# Recognition of a DUF4142 protein by a helical minibinder

The target was a DUF4142 domain-containing protein from Agriterribacter, possibly a single domain of the full protein.

Target sequence: MESKLSILITIVIAFTSCNNNPGKDIAEKADSANTANYDDNLKQDAAPVDKKSADFLVNAVSGGMTEMQLAKLAKEKAISRNVKDYADMIVNDHGVLNDQLQAISSGLHVVLKPPPNEEMQTKLQLLNKHKAKDFDKDFLDMMVKGHEKTIQLFEHASKDVNNAEVKTLIDNALPQLNKHLDSARVLKKMYK

The binder had 64 residues.

Starting design: MTKKERKELQEQAYYFAWYMLLYEHKIDRAKARGADPAVIADYERRYEEAERKLQAVIDKLKAG

A model of the two together, with the target as the first chain:
């Protein structure tokens, strides 16, 4: 488990010395192959789908995977036991939520995508290069900002999407997301 | 290789590594729920395919 997170960090950090903008088209083509089959010869046209639900699901899974991966790193590197316990809660709770989001995405034939590589790299590099003292504060800051963004995404989608299963998932998830945010804010005050 | 070609390979490596983590999560959750072995086997095939594609990209990056 940690070895696969280490693989992601190692690949991203070790191979990012060249700055260039062209990767988006390749990621989208590979994304289609990865959803149905990793072979380029498998033709797949997306069925018509509620675009608002699809956009929500892609962003929600991407964001949740990101926060879960950062929290897995924090379980290894955080100094404070309270921050390690918070990170463990994030891994477990986001694991359950992502499973639910991915099940809905599969039923709606939504193609899932990673966050932009440079955005993910920036977060991982920041946390991996910190001295121990600064890690906890910066991790908690990422959790506050990440959960604020996620709650806004969920609240907007609750009013915007027409899919009842998506709306139910959002309504059930929002109290837990707010608890995560409140907990991160309380812990962050200890590092001002 | 050119800087553009290297960047494209790095994006592919990132993409395949992310899908390995995604299917690892799906496998863990499916096992925890006692899902149909055929579903778990399908997720394992998809994980292994992403792993093979990642290794091929890594090999190209090392050769260049």
């Amino acid at each position: 488990m940690e070895s696969k997170l280490s693989i992601l960090i190692t690949i991203v950090i070790a191979f990012t010395s060249c700055n260039n903008n062209p990767g988006k088209d390749i990621a989208e083509k590979a994304d289609s192959a990865n959803t149905a089959n990793y072979d380029d010869n498998l033709k797949q046209d997306a069925a018509p789908v509620d675009k608002k639900s699809a956009d929500f699901l892609v962003n929600a899974v991407s964001g949740g995977m990101t926060e879960m991966q950062l929290a897995k790193l924090a379980k290894e590197k955080a100094i404070s036991r309270n921050v390690k316990d918070y990170a463990d809660m994030i891994v477990n709770d986001h694991g359950v939520l992502n499973d639910q989001l991915q099940a809905i995405s599969s039923g709606l034939h939504v193609v899932l995508k990673p966050p932009p590589n440079e955005e993910m790299q920036t977060k991982l590099q920041l946390l991996n290069k910190h001295k121990a003292k600064d890690f906890d504060k910066d991790f908690l800051d990422m959790m506050v900002k990440g959960h604020e963004k996620t709650i806004q995404l969920f609240e907007h989608a609750s009013k915007d999407v027409n899919n009842a299963e998506v709306k139910t998932l959002i309504d059930n998830a929002l109290p837990q997301l707010n608890k995560h945010l409140d907990s991160a804010r309380v812990l962050k005050k200890m590092y001002k | 290789m050119t800087k553009k070609e290297r960047k494209e390979l790095q994006e592919q490596a990132y993409y395949f590594a992310w899908y390995m983590l995604l299917y690892e999560h799906k496998i863990d959750r499916a096992k925890a729920r006692g899902a149909d072995p055929a579903v778990i086997a399908d997720y394992e095939r998809r994980y292994e395919e992403a792993e093979r594609k990642l290794q091929a990209v890594i090999d190209k990056l090392k050769a260049g």

The site combined the target's N-terminal region, helical surfaces around M65 and D99, and a proline-rich loop from L112 to P116. The binder approached it mainly with its first helix. All structures and effects on binding were computed by structure prediction, and none was measured.

## Trial 1: Y23F

Binder Y23, in the first helix, only grazed target Y38. The Y23F variant's affinity was estimated to be close to that of the starting design, which remained the current lead. F23 found no stable partner, and binder F16 left target N34. The hydroxyl apparently contributed little in this setting.

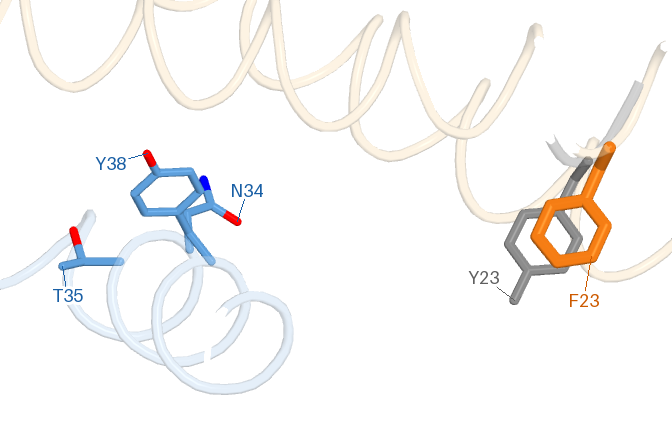
Y23F near target N34, T35 and Y38, with the old side chain in gray, the new one in orange and target residues in blue. These views use one predicted model apiece and draw its polar contacts as dashes; the text counts only contacts that most of the models share.

## Trial 2: H25Y

Binder H25 lay against target G95 and hydrogen-bonded to its backbone. With H25Y, predicted affinity decreased, and the edit was dropped. The variant could not be placed reliably on the target. A glycine lets a ring approach a helix closely, and the longer tyrosine may have been unable to reproduce the histidine's fit and bond.

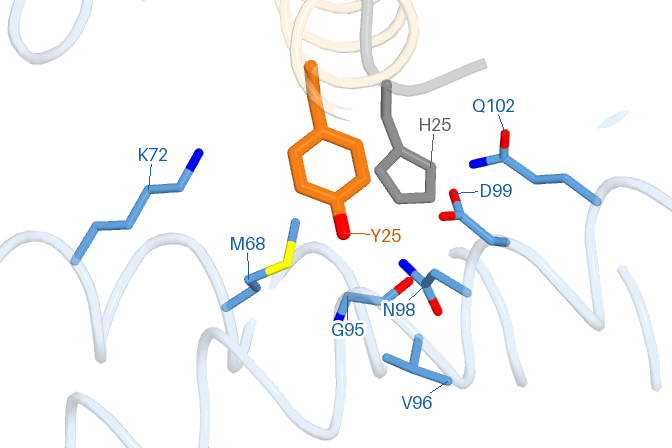
H25Y beside target G95, V96 and D99.

## Trial 3: F16L

Binder F16 rested on target N34. With F16L introduced, computed affinity fell. L16 made no lasting contact and the binder moved, bringing its Y14 against target F15 while its Y19 lost a hydrogen bond to the backbone of target L112. The N34 contact had also vanished in trial 1 without penalty, so the movement was the likelier cause.

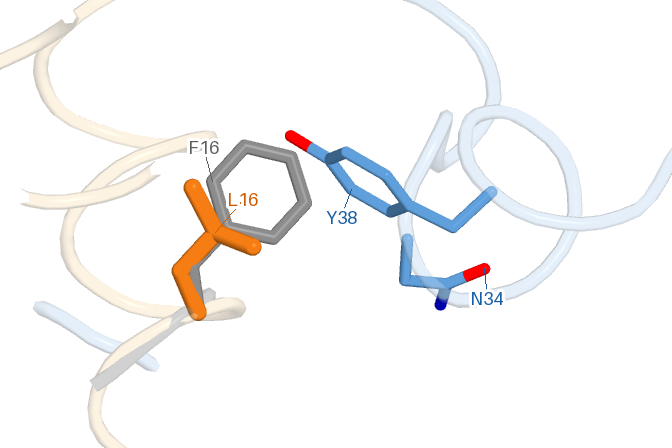
F16L near target N34 and Y38.

## Trial 4: A17I

Binder A17 made only slight contact with target I11. Bearing A17I, the binder was predicted to bind less strongly. I17 reached target L8 and V12, and binder I58 met target I11 and F15, but the binder was repositioned and its F16 left target N34. The branched side chain may have pushed the helix out of a better arrangement despite adding hydrophobic contact.

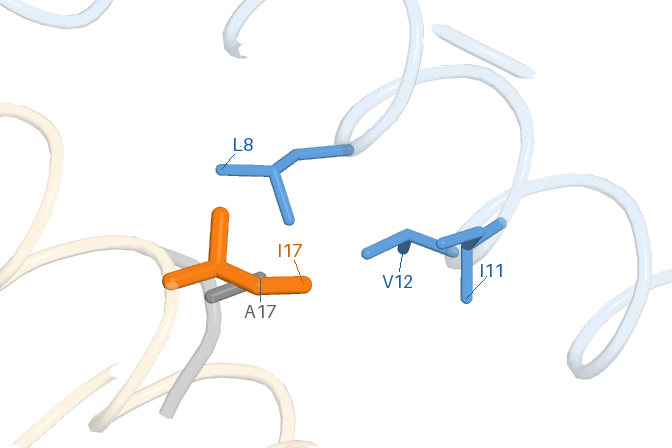
A17I with target L8, I11 and V12.

## Trial 5: E8M

Binder E8 leaned on target I26. The estimated affinity of the E8M variant was about that of the current lead, so E8 stayed. Methionine might have suited an isoleucine neighbour, but the binder settled differently and M8 held no consistent contact. This position seemed to matter little.

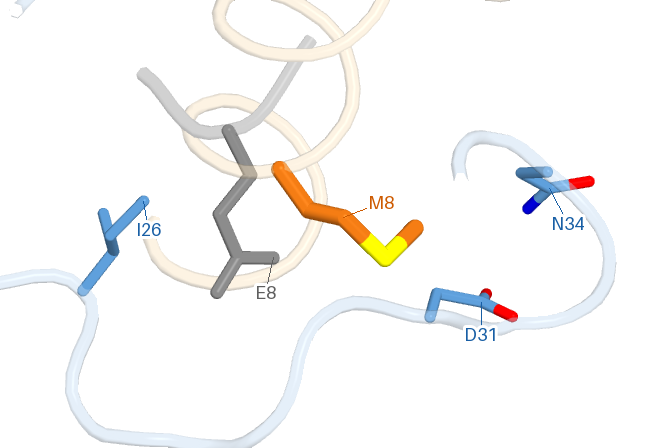
E8M near target I26, D31 and N34.

## Trial 6: Y19S

Binder Y19 lay against target Y38 and hydrogen-bonded to the backbone of target L112. With Y19S, affinity was expected to decrease. S19 merely brushed target N37. Binder H25 gained target M65, but binder W18 lost target L112 and K113, and binder F16 lost target N34. Serine kept a hydroxyl but was probably too short to deliver it to the loop.

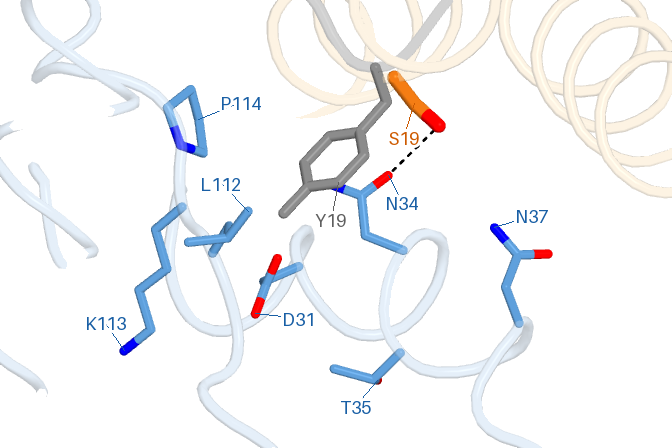
Y19S near target N37, L112 and K113.

## Trial 7: Y15F

Binder Y15 touched target D31 and P114. With Y15F introduced, modelled affinity held roughly steady, and the edit was not kept. F15 retained target P114 and exchanged D31 for A30, while binder M20 gained target I7 and binder F16 lost target N34. Aromatic rings pair well with proline, and the ring alone seemed sufficient here.

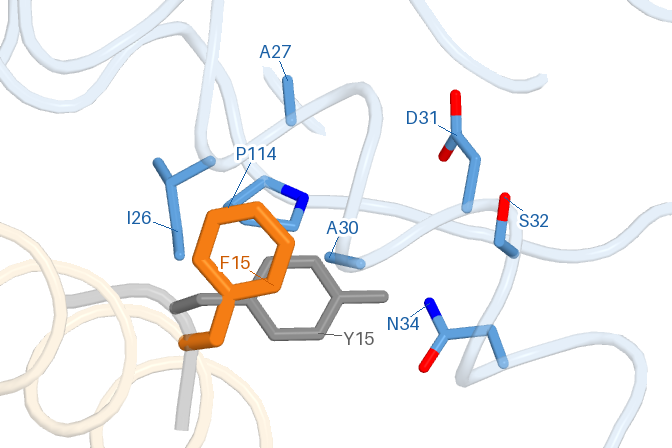
Y15F with target A30, D31 and P114.

## Trial 8: Y19Q

Y19Q replaced the binder tyrosine that bridged target Y38 and the L112 backbone. This variant was predicted to bind less strongly than the current lead. Q19 had no dependable partner and the binder shifted. Its H25 gained target M65, but its Y15 and F16 left target P114 and N34. Together with the serine result, this suggested that hydrogen-bonding ability could not replace the reach and rigid ring of tyrosine.

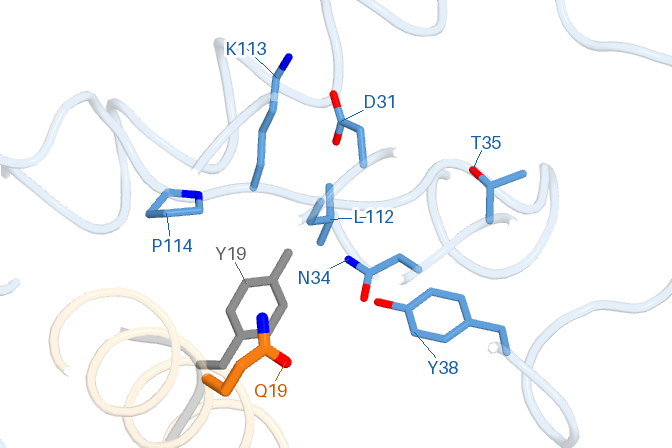
Y19Q near target Y38, L112 and P114.

## Trial 9: K26V

Binder K26 lay against target Q102. The K26V variant's affinity was estimated to be far higher, and it became the current lead.

V26 kept the Q102 contact. Binder W18 gained target V61, while binder F16 and L21 lost target N34 and Q69. A compact, uncharged side chain may have sat against the target helix more easily than a flexible lysine, which is costly to immobilize and strip of water. The contacts alone did not explain so large a gain.

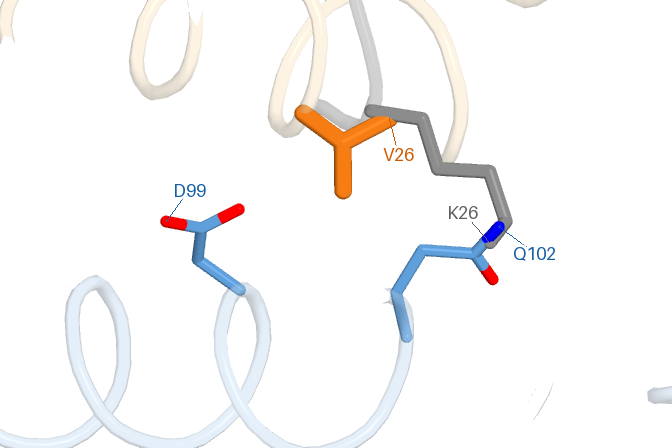
K26V beside target D99 and Q102.

## Trial 10: Y47F

In the current lead, now carrying K26V, Y47 of the binder's second helix touched and hydrogen-bonded to target K4. With Y47F, affinity was expected to stay about the same, and the edit was not adopted. F47 had no persistent contact. The bond was apparently dispensable, perhaps because water serves an exposed lysine equally well.

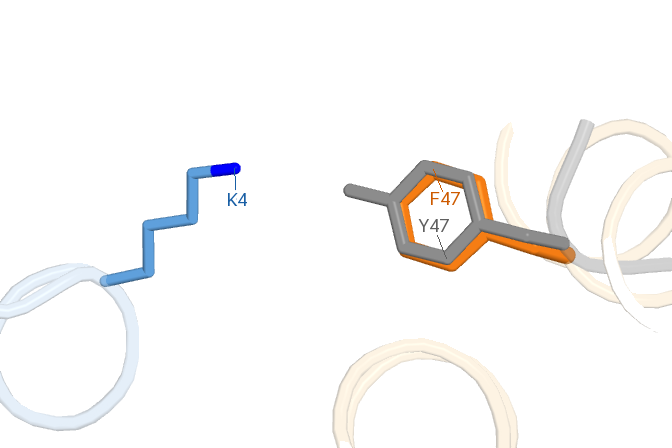
Y47F near target K4.

## Trial 11: K4R

The binder's own K4, near the start of its first helix, scarcely reached target K29. With K4R introduced, computed affinity changed little, leaving the current lead in place. R4 met target I26 but kept a positive charge near K29. These effects may have cancelled, or both may have been minor at the interface's edge.

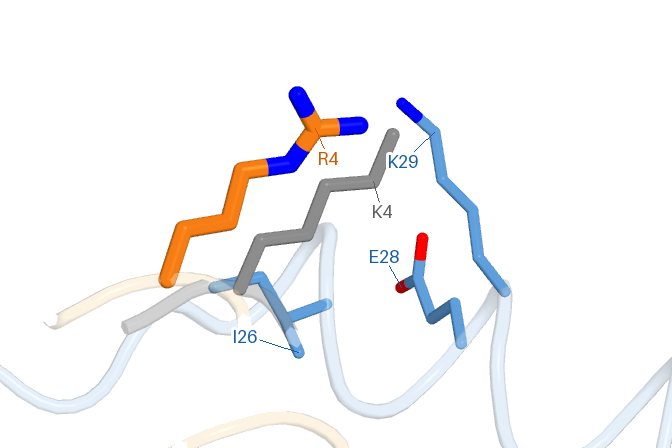
Binder K4R with target I26, E28 and K29.

## Trial 12: E24H

Binder E24 formed a salt bridge with target K4. Bearing E24H, the binder was predicted to bind less strongly. H24 lay against target M1 and L5, and binder L21 also gained L5, but binder Y14 and Y47 lost target M120 and K4. A largely neutral histidine could not replace the charge pairing, and the new packing apparently did not compensate.

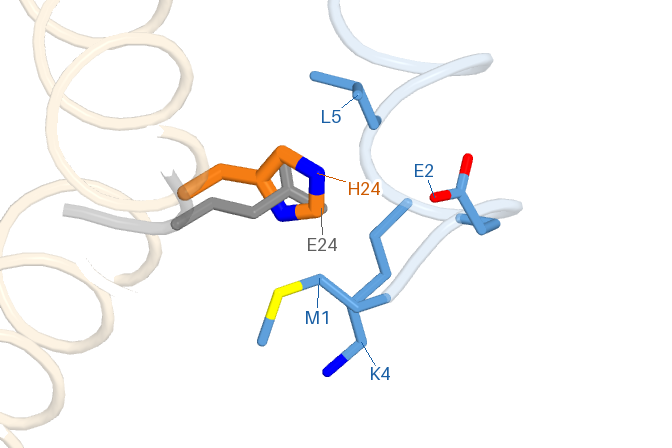
E24H with target M1, K4 and L5.

## Trial 13: Y14S

Binder Y14 contacted target L8, P114, P116, N117 and M120 and hydrogen-bonded to the backbone of P115. The Y14S variant's affinity was estimated to be far below that of the current lead.

S14 only skimmed target E118 and Q121, and the binder changed position. Its L21 and H25 gained target M120 and M65, but its E11 lost both packing and a hydrogen bond with target N117, and its Y47 left target K4. The tyrosine had probably anchored the helix, with its ring against the prolines and its hydroxyl on their backbone.

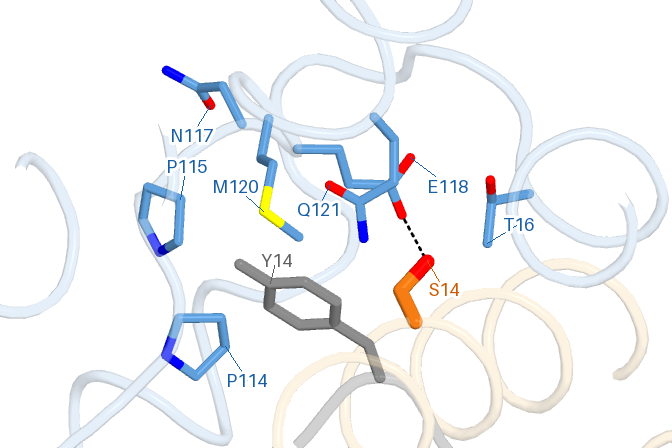
Y14S near target P114, P115, N117, E118 and Q121.

## Trial 14: Y23F

Y23F was now made alongside K26V, where binder Y23 lightly touched target Q102. Predicted affinity increased, and the variant became the current lead.

F23 rested fully against Q102. Binder R29 gave up target V96 and hydrogen-bonded to the backbone of target N92, while binder Y47 left target K4. The same edit had been neutral in trial 1, so its benefit appeared to depend on V26, a helical turn away. With valine there, removing the hydroxyl may have let the ring settle against the glutamine.

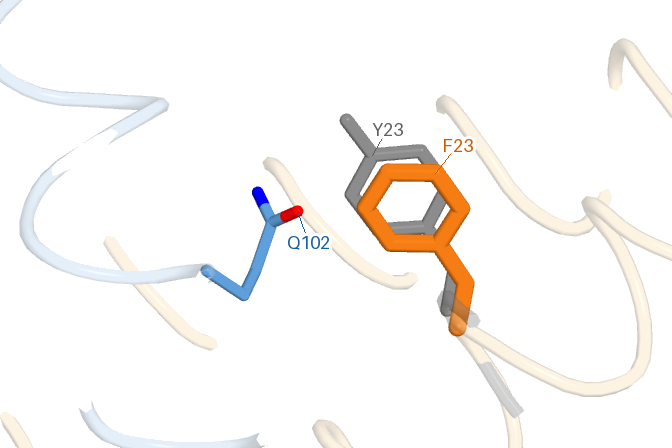
Y23F beside target Q102.

## Trial 15: L21Y

Binder L21 nestled against target L5 and I9. With L21Y introduced, modelled affinity fell sharply, and the edit was discarded. No trustworthy binding arrangement emerged, so new contacts could not be assigned. A larger ring with a polar tip probably fitted poorly against this aliphatic patch.

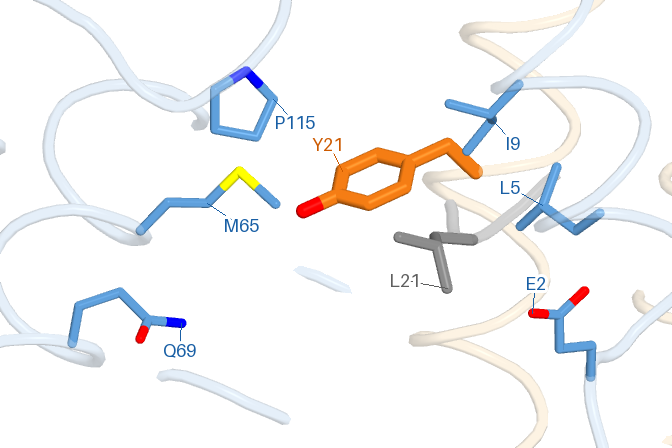
L21Y among target L5, I9, M65 and Q69.

## The resulting design

The best design carried Y23F+K26V. It was predicted to bind far more strongly than the starting design, and its interface was modelled with confidence.

Final design: MTKKERKELQEQAYYFAWYMLLFEHVIDRAKARGADPAVIADYERRYEEAERKLQAVIDKLKAG

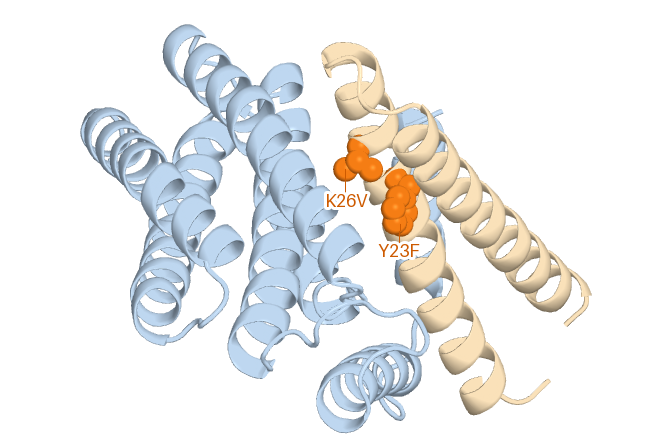
The final complex, with the target in pale blue, the binder in pale orange and the side chains that differ from the start as orange spheres.

## What the target wants from a binder

The predictions favored aromatic side chains along the target's L112 to P116 loop. Binder positions 14 and 19 did best with tyrosines, which hydrogen-bonded to the loop's backbone, while either tyrosine or phenylalanine served at 15. Binder W18 spanned this loop and target V61 and M65, although it was never varied.

Around target Q102, the predictions favored compact, nonpolar valine at binder position 26 and, with that in place, phenylalanine at 23. They also favored keeping binder H25 against target G95, L21 against target L5 and I9, and an acidic residue at 24 near the target's N-terminus. Binder E11 and R33 made polar links to target N117 and D99, but their worth was untested.

Added bulk at binder positions 17, 21 and 25 was disfavored, as were leucine at 16 and smaller polar residues at 14 and 19. The changes tried at 4, 8 and 47 made little predicted difference.